User: The target is a bacterial flavodoxin-like domain-containing protein: MSKIAVVYKSKYGATKKYAEWLSEDIGADLYLQDNCKVEILNSYDTIIYGGGIYASGIAGLSFIKKNYSKLKDKNITIFAVGASPYDEKAYNHLKEYNLSGDLENIKLFYLRGMFDLKNMTFKDKLLIGMLKGVLRKKDSSQFEPWEKALVESMDNVSDWTSRDNLKEIRKFLGV

The starting design is a 67-residue minibinder: QSGYDKISDEQKERFKNFLREKVGMTDEEIEKYLKPILDAMEGDPKRVEFILKKADRDVFLFKILLF

Predicted starting complex, target first:
Amino acid sequence: MSKIAVVYKSKYGATKKYAEWLSEDIGADLYLQDNCKVEILNSYDTIIYGGGIYASGIAGLSFIKKNYSKLKDKNITIFAVGASPYDEKAYNHLKEYNLSGDLENIKLFYLRGMFDLKNMTFKDKLLIGMLKGVLRKKDSSQFEPWEKALVESMDNVSDWTSRDNLKEIRKFLGV
Amino acid sequence: QSGYDKISDEQKERFKNFLREKVGMTDEEIEKYLKPILDAMEGDPKRVEFILKKADRDVFLFKILLF
Repeated sequence: MSKIAVVYKSKYGATKKYAEWLSEDIGADLYLQDNCKVEILNSYDTIIYGGGIYASGIAGLSFIKKNYSKLKDKNITIFAVGASPYDEKAYNHLKEYNLSGDLENIKLFYLRGMFDLKNMTFKDKLLIGMLKGVLRKKDSSQFEPWEKALVESMDNVSDWTSRDNLKEIRKFLGV
Repeated sequence: QSGYDKISDEQKERFKNFLREKVGMTDEEIEKYLKPILDAMEGDPKRVEFILKKADRDVFLFKILLF
């Protein structure tokens, strides 16, 4: 029987929801990254790491990178959570930045999270203001579908998380 | 030390040019947002360099602010 750990770092809760659902669905042990030393993972065959996307980085991924020499013989899968609809160019950029070199063959899944401006930090709200300003420079009739979706989501509380979004991860893991 | 303070003046100037030329920000917007953007990148010179070499407006907007 394969022993599986799910390790996660979540700023606003969407990554936590996915990590909890996944650990229940596959019978994995669940760890908050901040409480997880790499030695805890010694007994596991498979490590699933989940992090929220922030400024092109997957939150807390340095834990995997810094400890890779101890983890490289394990099956590692990563999921990244962001508020935007899937975009292949953005996904490829995320993968290339976060999983280059020795990590390039690690499987990366994108999951759509949540957006709730009310619950954001002041600094994050400032960056949302910047985004709105840049998007408004382009005439809305010229918006690509992802731009339109993004502008619409920024005025609403949205939760795109779904347990069903994990089905491809479960299929990949063969559980 | 803030993420902004960790980035060299050379990379800051290249990043300002990216924001102006590729993203279309005005000088006033760059002055307002440069530090918050670089702080969000945790002042990581490798992340800044990757964006400068690999990102366009759409990738930057899609990725920099979404979670």

Where do they meet?

Model: Every structure and every verdict on binding here comes from prediction, not measurement. The binder's helix 2 lies against target L126 and M130, and its helix 3 against target H93, E96 and Y97. Helix 4 runs past target A90 and W146, and the tail reaches target Y12 and M120.

User: What does K32R/F50L/K63E do to the binder?

Model: The modelled interaction gets weaker, so the starting design remains the incumbent, the best so far. In helix 3, F50 covers target H93, E96 and Y97, whereas leucine reaches only Y97. E63 gains a hydrogen bond to target H93 but leaves A90, and position 32 stays peripheral. Losing the broad ring may contribute, though no change is isolated.

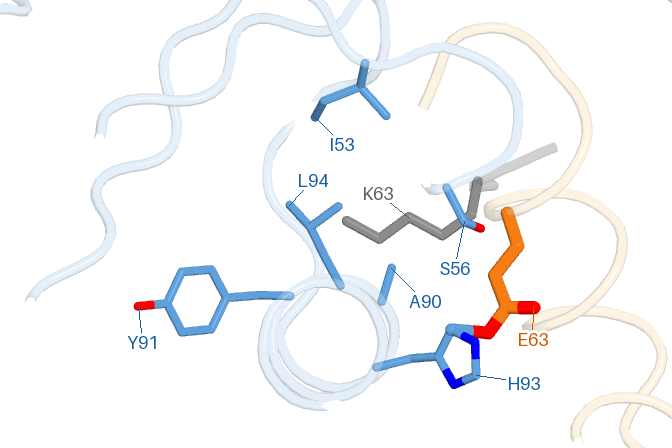
K63E near target S56, A90 and H93, with the old side chain gray, the new one orange and target residues blue. Dashes in these pictures mark polar contacts in a single prediction; the discussion ignores those that don't recur across predictions.

User: How about R47D/L61Y/K63M?

Model: It is predicted to be severely damaging. The variant cannot be placed reliably, so only the old contacts offer clues. R47 hydrogen-bonds to target Y97 and the backbone of Y54 and A55, a donor role that short, acidic aspartate is unlikely to fill. Disturbing L61 against target L131 and V134, or K63 against target S56, could also matter.

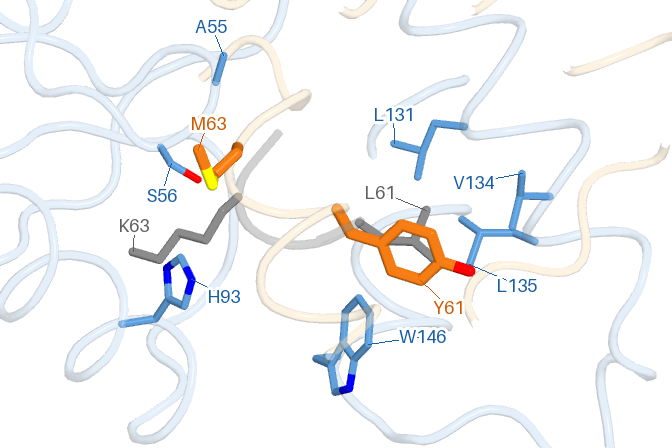
K63M and L61Y overlaid on the incumbent's pose, near target S56, L131 and V134.

User: And K63P/L65F/L66K?

Model: This variant underperforms badly in silico, with no dependable binding geometry. K63 shares a backbone hydrogen bond with target S56, and proline may distort that end of helix 4. In the tail, L65 contacts target L127 and M130, and L66 contacts target L150, a nonpolar neighbour that probably suits lysine poorly.

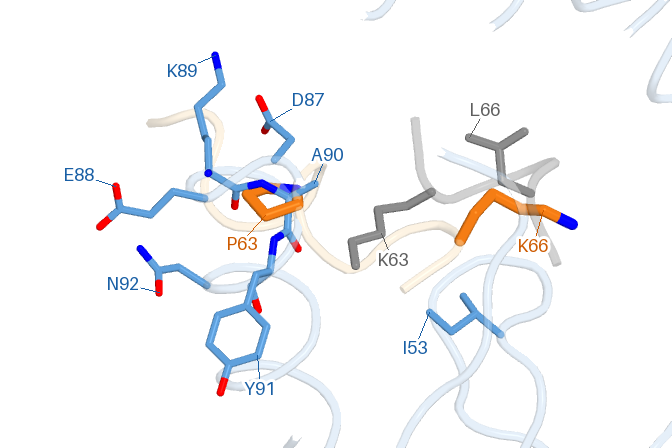
K63P and L66K overlaid on the incumbent's pose, with target I53, D87 and A90.

User: What happens with G24L/F50Y?

Model: The modelled interaction weakens. Y50 keeps the old ring's partners and adds hydrogen bonds to target H93, while the backbone of loop residue 24 now bonds to target K137. Elsewhere, binder F62, I64 and L65 lose contacts with target D87, A55 and L127, respectively, which may outweigh those gains.

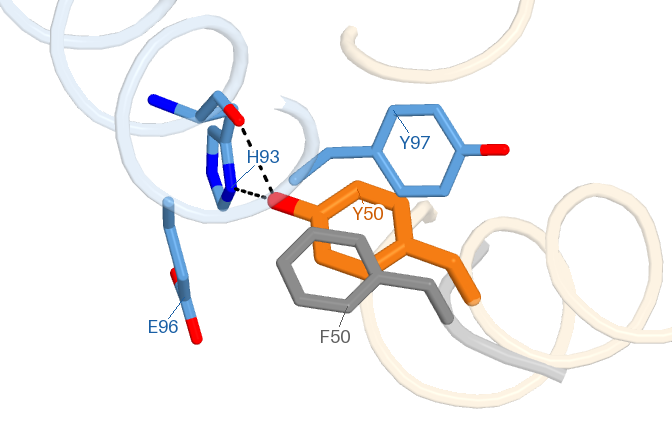
F50Y beside target H93, E96 and Y97.

User: How does F62L/L66I fare?

Model: It outperforms the start in silico and becomes the incumbent. In helix 4, L62 keeps target D87, A90 and W146, trading the ring's packing against S84 and P85 for a backbone hydrogen bond to S84. Residue 66 moves from target L150 to I53. The smaller leucine may let the tail settle differently, but either change could be responsible.

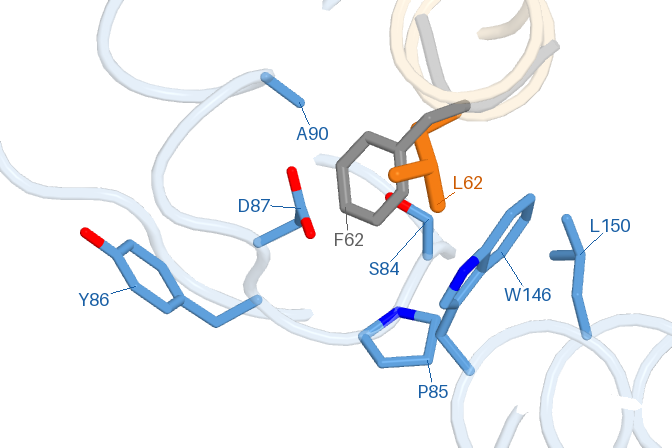
F62L among target S84, D87, A90 and W146.

User: What about I51T/L61F/F67I?

Model: The modelled interaction gets much weaker. The terminal F67 rests on target M120 and I128 in the incumbent, while isoleucine lies against target G52, I53, V81 and G82. F61 adds target L135, T51 gives up marginal contacts, and binder L62 loses its bond to target S84. The missing terminal ring is one plausible cause.

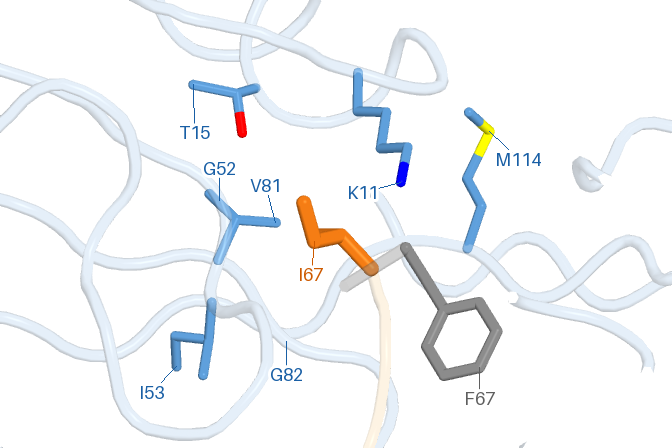
F67I with target G52, I53, V81 and G82.

User: What comes of K32R/I37L/K54Y?

Model: The combination is predicted to be highly damaging, and no trustworthy pose emerges. K54Y removes helix 3's salt bridge with target E96, and I37L reshapes a side chain that meets target M130. K32 has no stable partner, making the other two changes likelier causes.

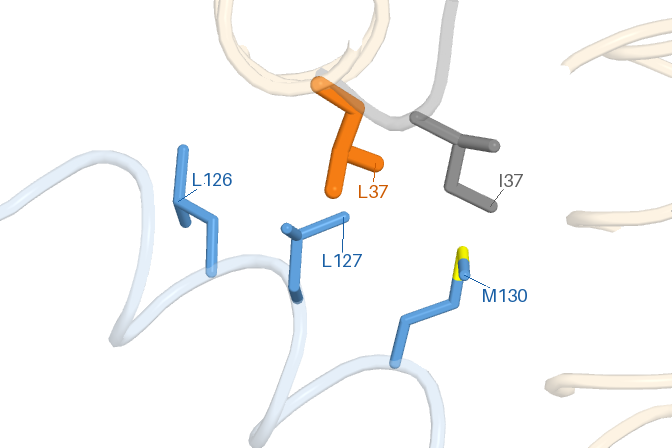
I37L near target L126, L127 and M130.

User: And Y33I/D44I/A55Y?

Model: In silico it underperforms by a wide margin, leaving its placement uncertain. It removes the Y33 ring from target M130, and isoleucine cannot reproduce the hydrogen bond from D44 to target Y97. It also adds bulk where binder A55 only grazes target H93. Any of these could contribute.

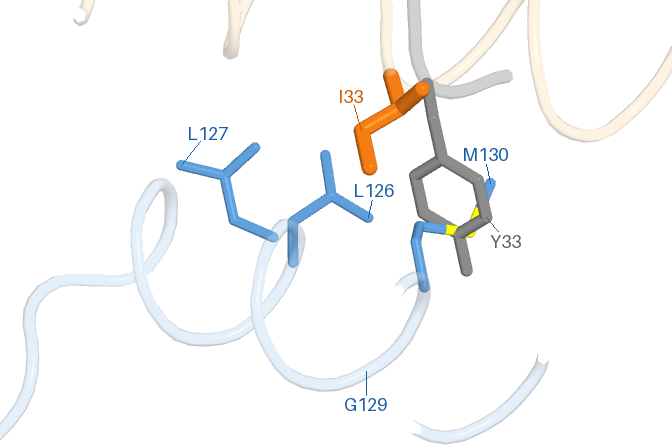
Y33I near target L126, G129 and M130.

User: What is the result for E29Q/F67I?

Model: A much weaker modelled interaction. In helix 2, the salt bridge from E29 to target K137 becomes a hydrogen bond. I67 again leaves target M120 and I128 for G52, I53, V81 and G82. Two large setbacks sharing F67I suggest that the ring matters, although neither tests it alone.

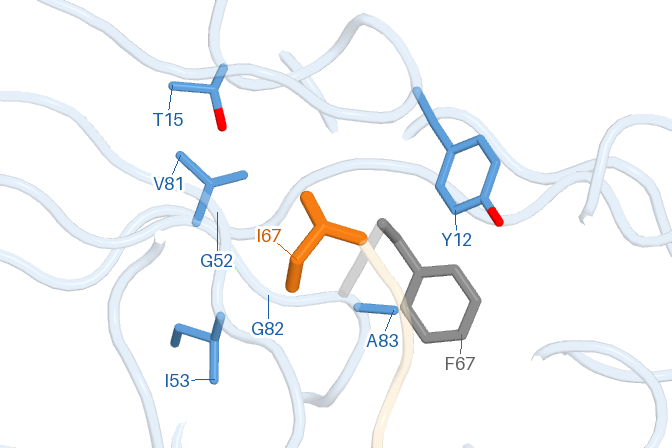
F67I with target Y12, G52, I53 and V81.

User: How does K63A/I64F/F67Y compare?

Model: It is predicted to be advantageous, and all three changes carry forward. I64 only brushes target A55 and M130, whereas F64 packs against both and L127, plausibly filling a nonpolar gap. Y67 keeps target M120, adds Y12 and Y54, and makes a backbone hydrogen bond with G82. A63 sheds lysine's packing but retains the backbone bond to target S56. The credit cannot be divided among them.

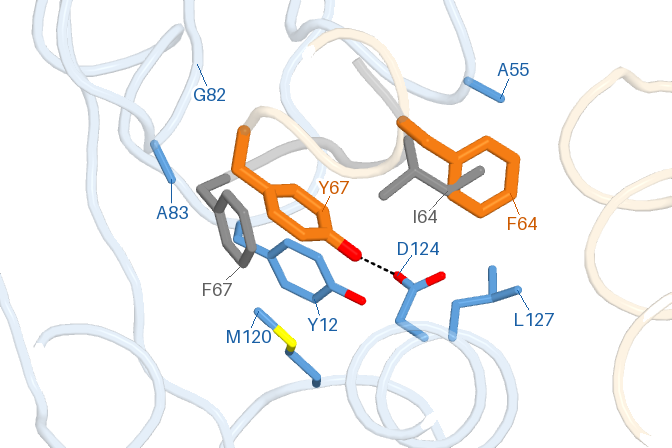
F67Y and I64F with target Y12, A55, M120 and L127.

User: What does D39A/I66K do?

Model: It underperforms the new incumbent in silico. K66 still touches target I53 but lacks isoleucine's backbone bond to it, while D39 has little contact to lose. Binder P36, D44 and F64 also lose contacts with target L127, Y97 and M130, respectively, so a charge in the tail may unsettle the wider fit.

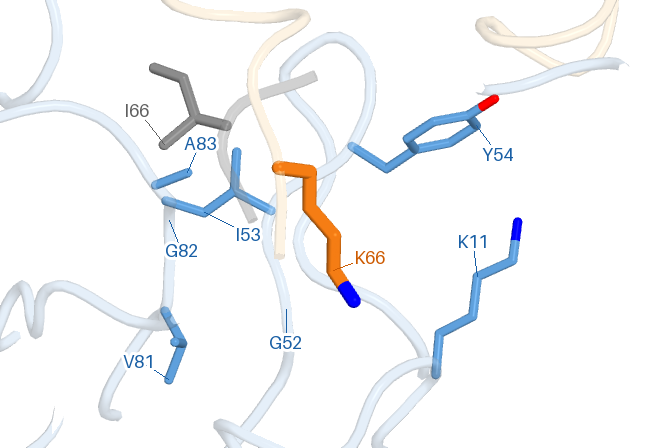
I66K beside target G52, I53 and Y54.

User: And M25L/V59T?

Model: The pair is predicted to be tolerated, with no clear difference, so the incumbent stays. Threonine is branched like valine and keeps helix 4 against target K89 and H93. Loop residue L25 gains packing with target M130 as binder F64 loses it, perhaps an even exchange.

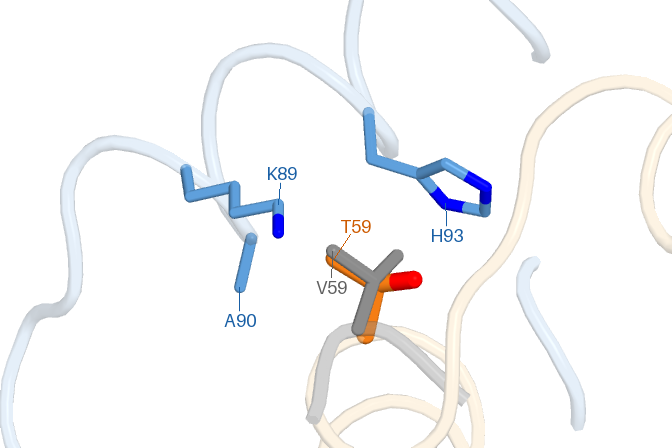
V59T beside target K89, A90 and H93.

User: What about E29K/R57M/A63R?

Model: The modelled interaction becomes far weaker, and the binder has no credible placement. E29 and R57 form salt bridges with target K137 and E147, and these changes reverse one charge and remove the other. Arginine may also crowd the spot where A63 approaches the backbone of target S56.

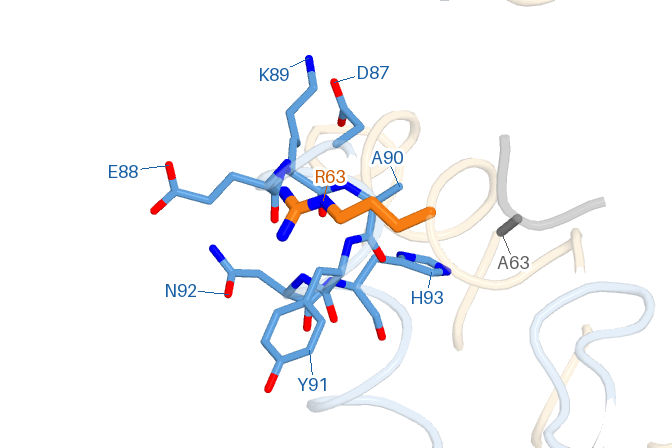
A63R overlaid on the incumbent's pose, near target D87, A90 and H93.

User: How does F50I/A63Y/Y67M turn out?

Model: It is predicted to be damaging. Like leucine earlier, I50 keeps only target Y97. M67 trades the tyrosine's partners for target V81, A83, M114 and a backbone bond with I53, while Y63 adds target A90 and Y110. Binder D44 and R47 lose hydrogen bonds to target Y97 and Y54, respectively. The new packing apparently cannot offset the lost rings and bonds.

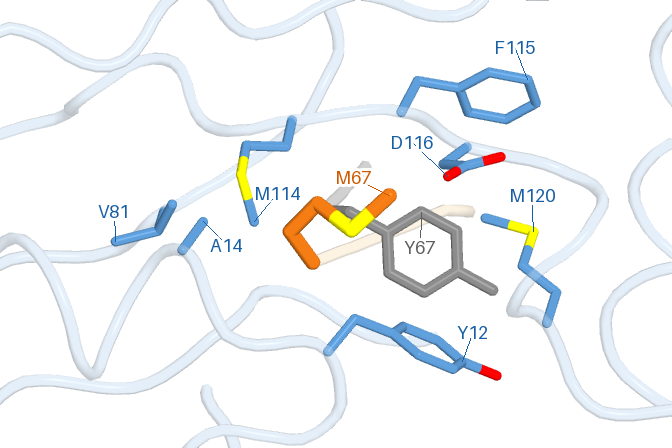
Y67M among target Y12, V81, M114 and M120.

User: What happens with V59T/L65Y/Y67F?

Model: The modelled interaction gets stronger, making this variant the incumbent. L65 lies against target Y54, L127, I128 and L131. Tyrosine instead meets target A83, S84, F115 and L150, and hydrogen-bonds to S153 and the backbone of A149 and L150, a setting suited to a ring with a polar tip. F67 settles against target K11, Y12, G52, V81 and G82, and T59 keeps valine's partners. Y65 is a tempting explanation, but its effect is not separated from the others.

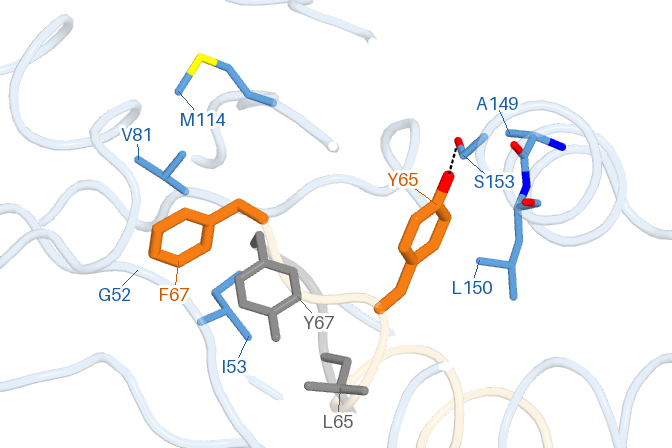
Y67F and L65Y with target G52, V81, A149, L150 and S153.

User: And M41L/D58Y/F67R?

Model: It underperforms heavily in silico and yields no reliable pose. Arginine would bring charge into the largely nonpolar surroundings of F67, close to target K11. D58Y removes a charge near target E147, also negative, but adds bulk against W146, and M41 hardly reaches the target. F67R is a reasonable but unproven suspect.

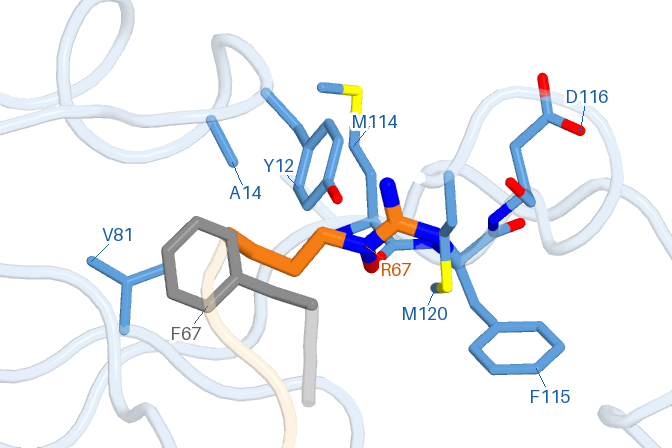
F67R near target Y12, V81, M114 and M120.

User: Which design is best overall?

Model: The one carrying V59T/F62L/K63A/I64F/L65Y/L66I, with position 67 back at phenylalanine. It far outperforms the start in silico, and its interface is confidently predicted.

Its sequence is: QSGYDKISDEQKERFKNFLREKVGMTDEEIEKYLKPILDAMEGDPKRVEFILKKADRDTFLLAFYIF

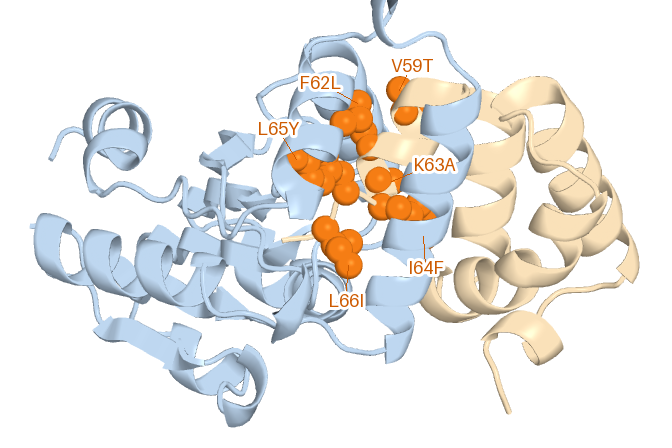
The final complex, with the target pale blue, the binder pale orange and side chains that differ from the start as orange spheres.

User: What does this target want from a binder?

Model: The predictions favor a largely hydrophobic end to helix 4 and an aromatic-rich tail. That means leucine at 62 against target A90 and W146, a small residue at 63 by target A55 and S56, and phenylalanine at 64 on target L127 and M130. In the tail they favor tyrosine at 65 reaching target S153, an aliphatic residue at 66, and phenylalanine or tyrosine at 67 near target Y12.

Around that core, they favor keeping F50 across target H93, E96 and Y97, Y33 and I37 on target M130, and the hydrogen bonds of binder D44 and R47. The same goes for the salt bridges from binder E29, K54 and R57 to target K137, E96 and E147. They disfavor non-aromatic residues at 50 or 67, lysine at 66, and proline or bulky replacements at 63. Because every variant combines changes, each single-position preference remains an inference.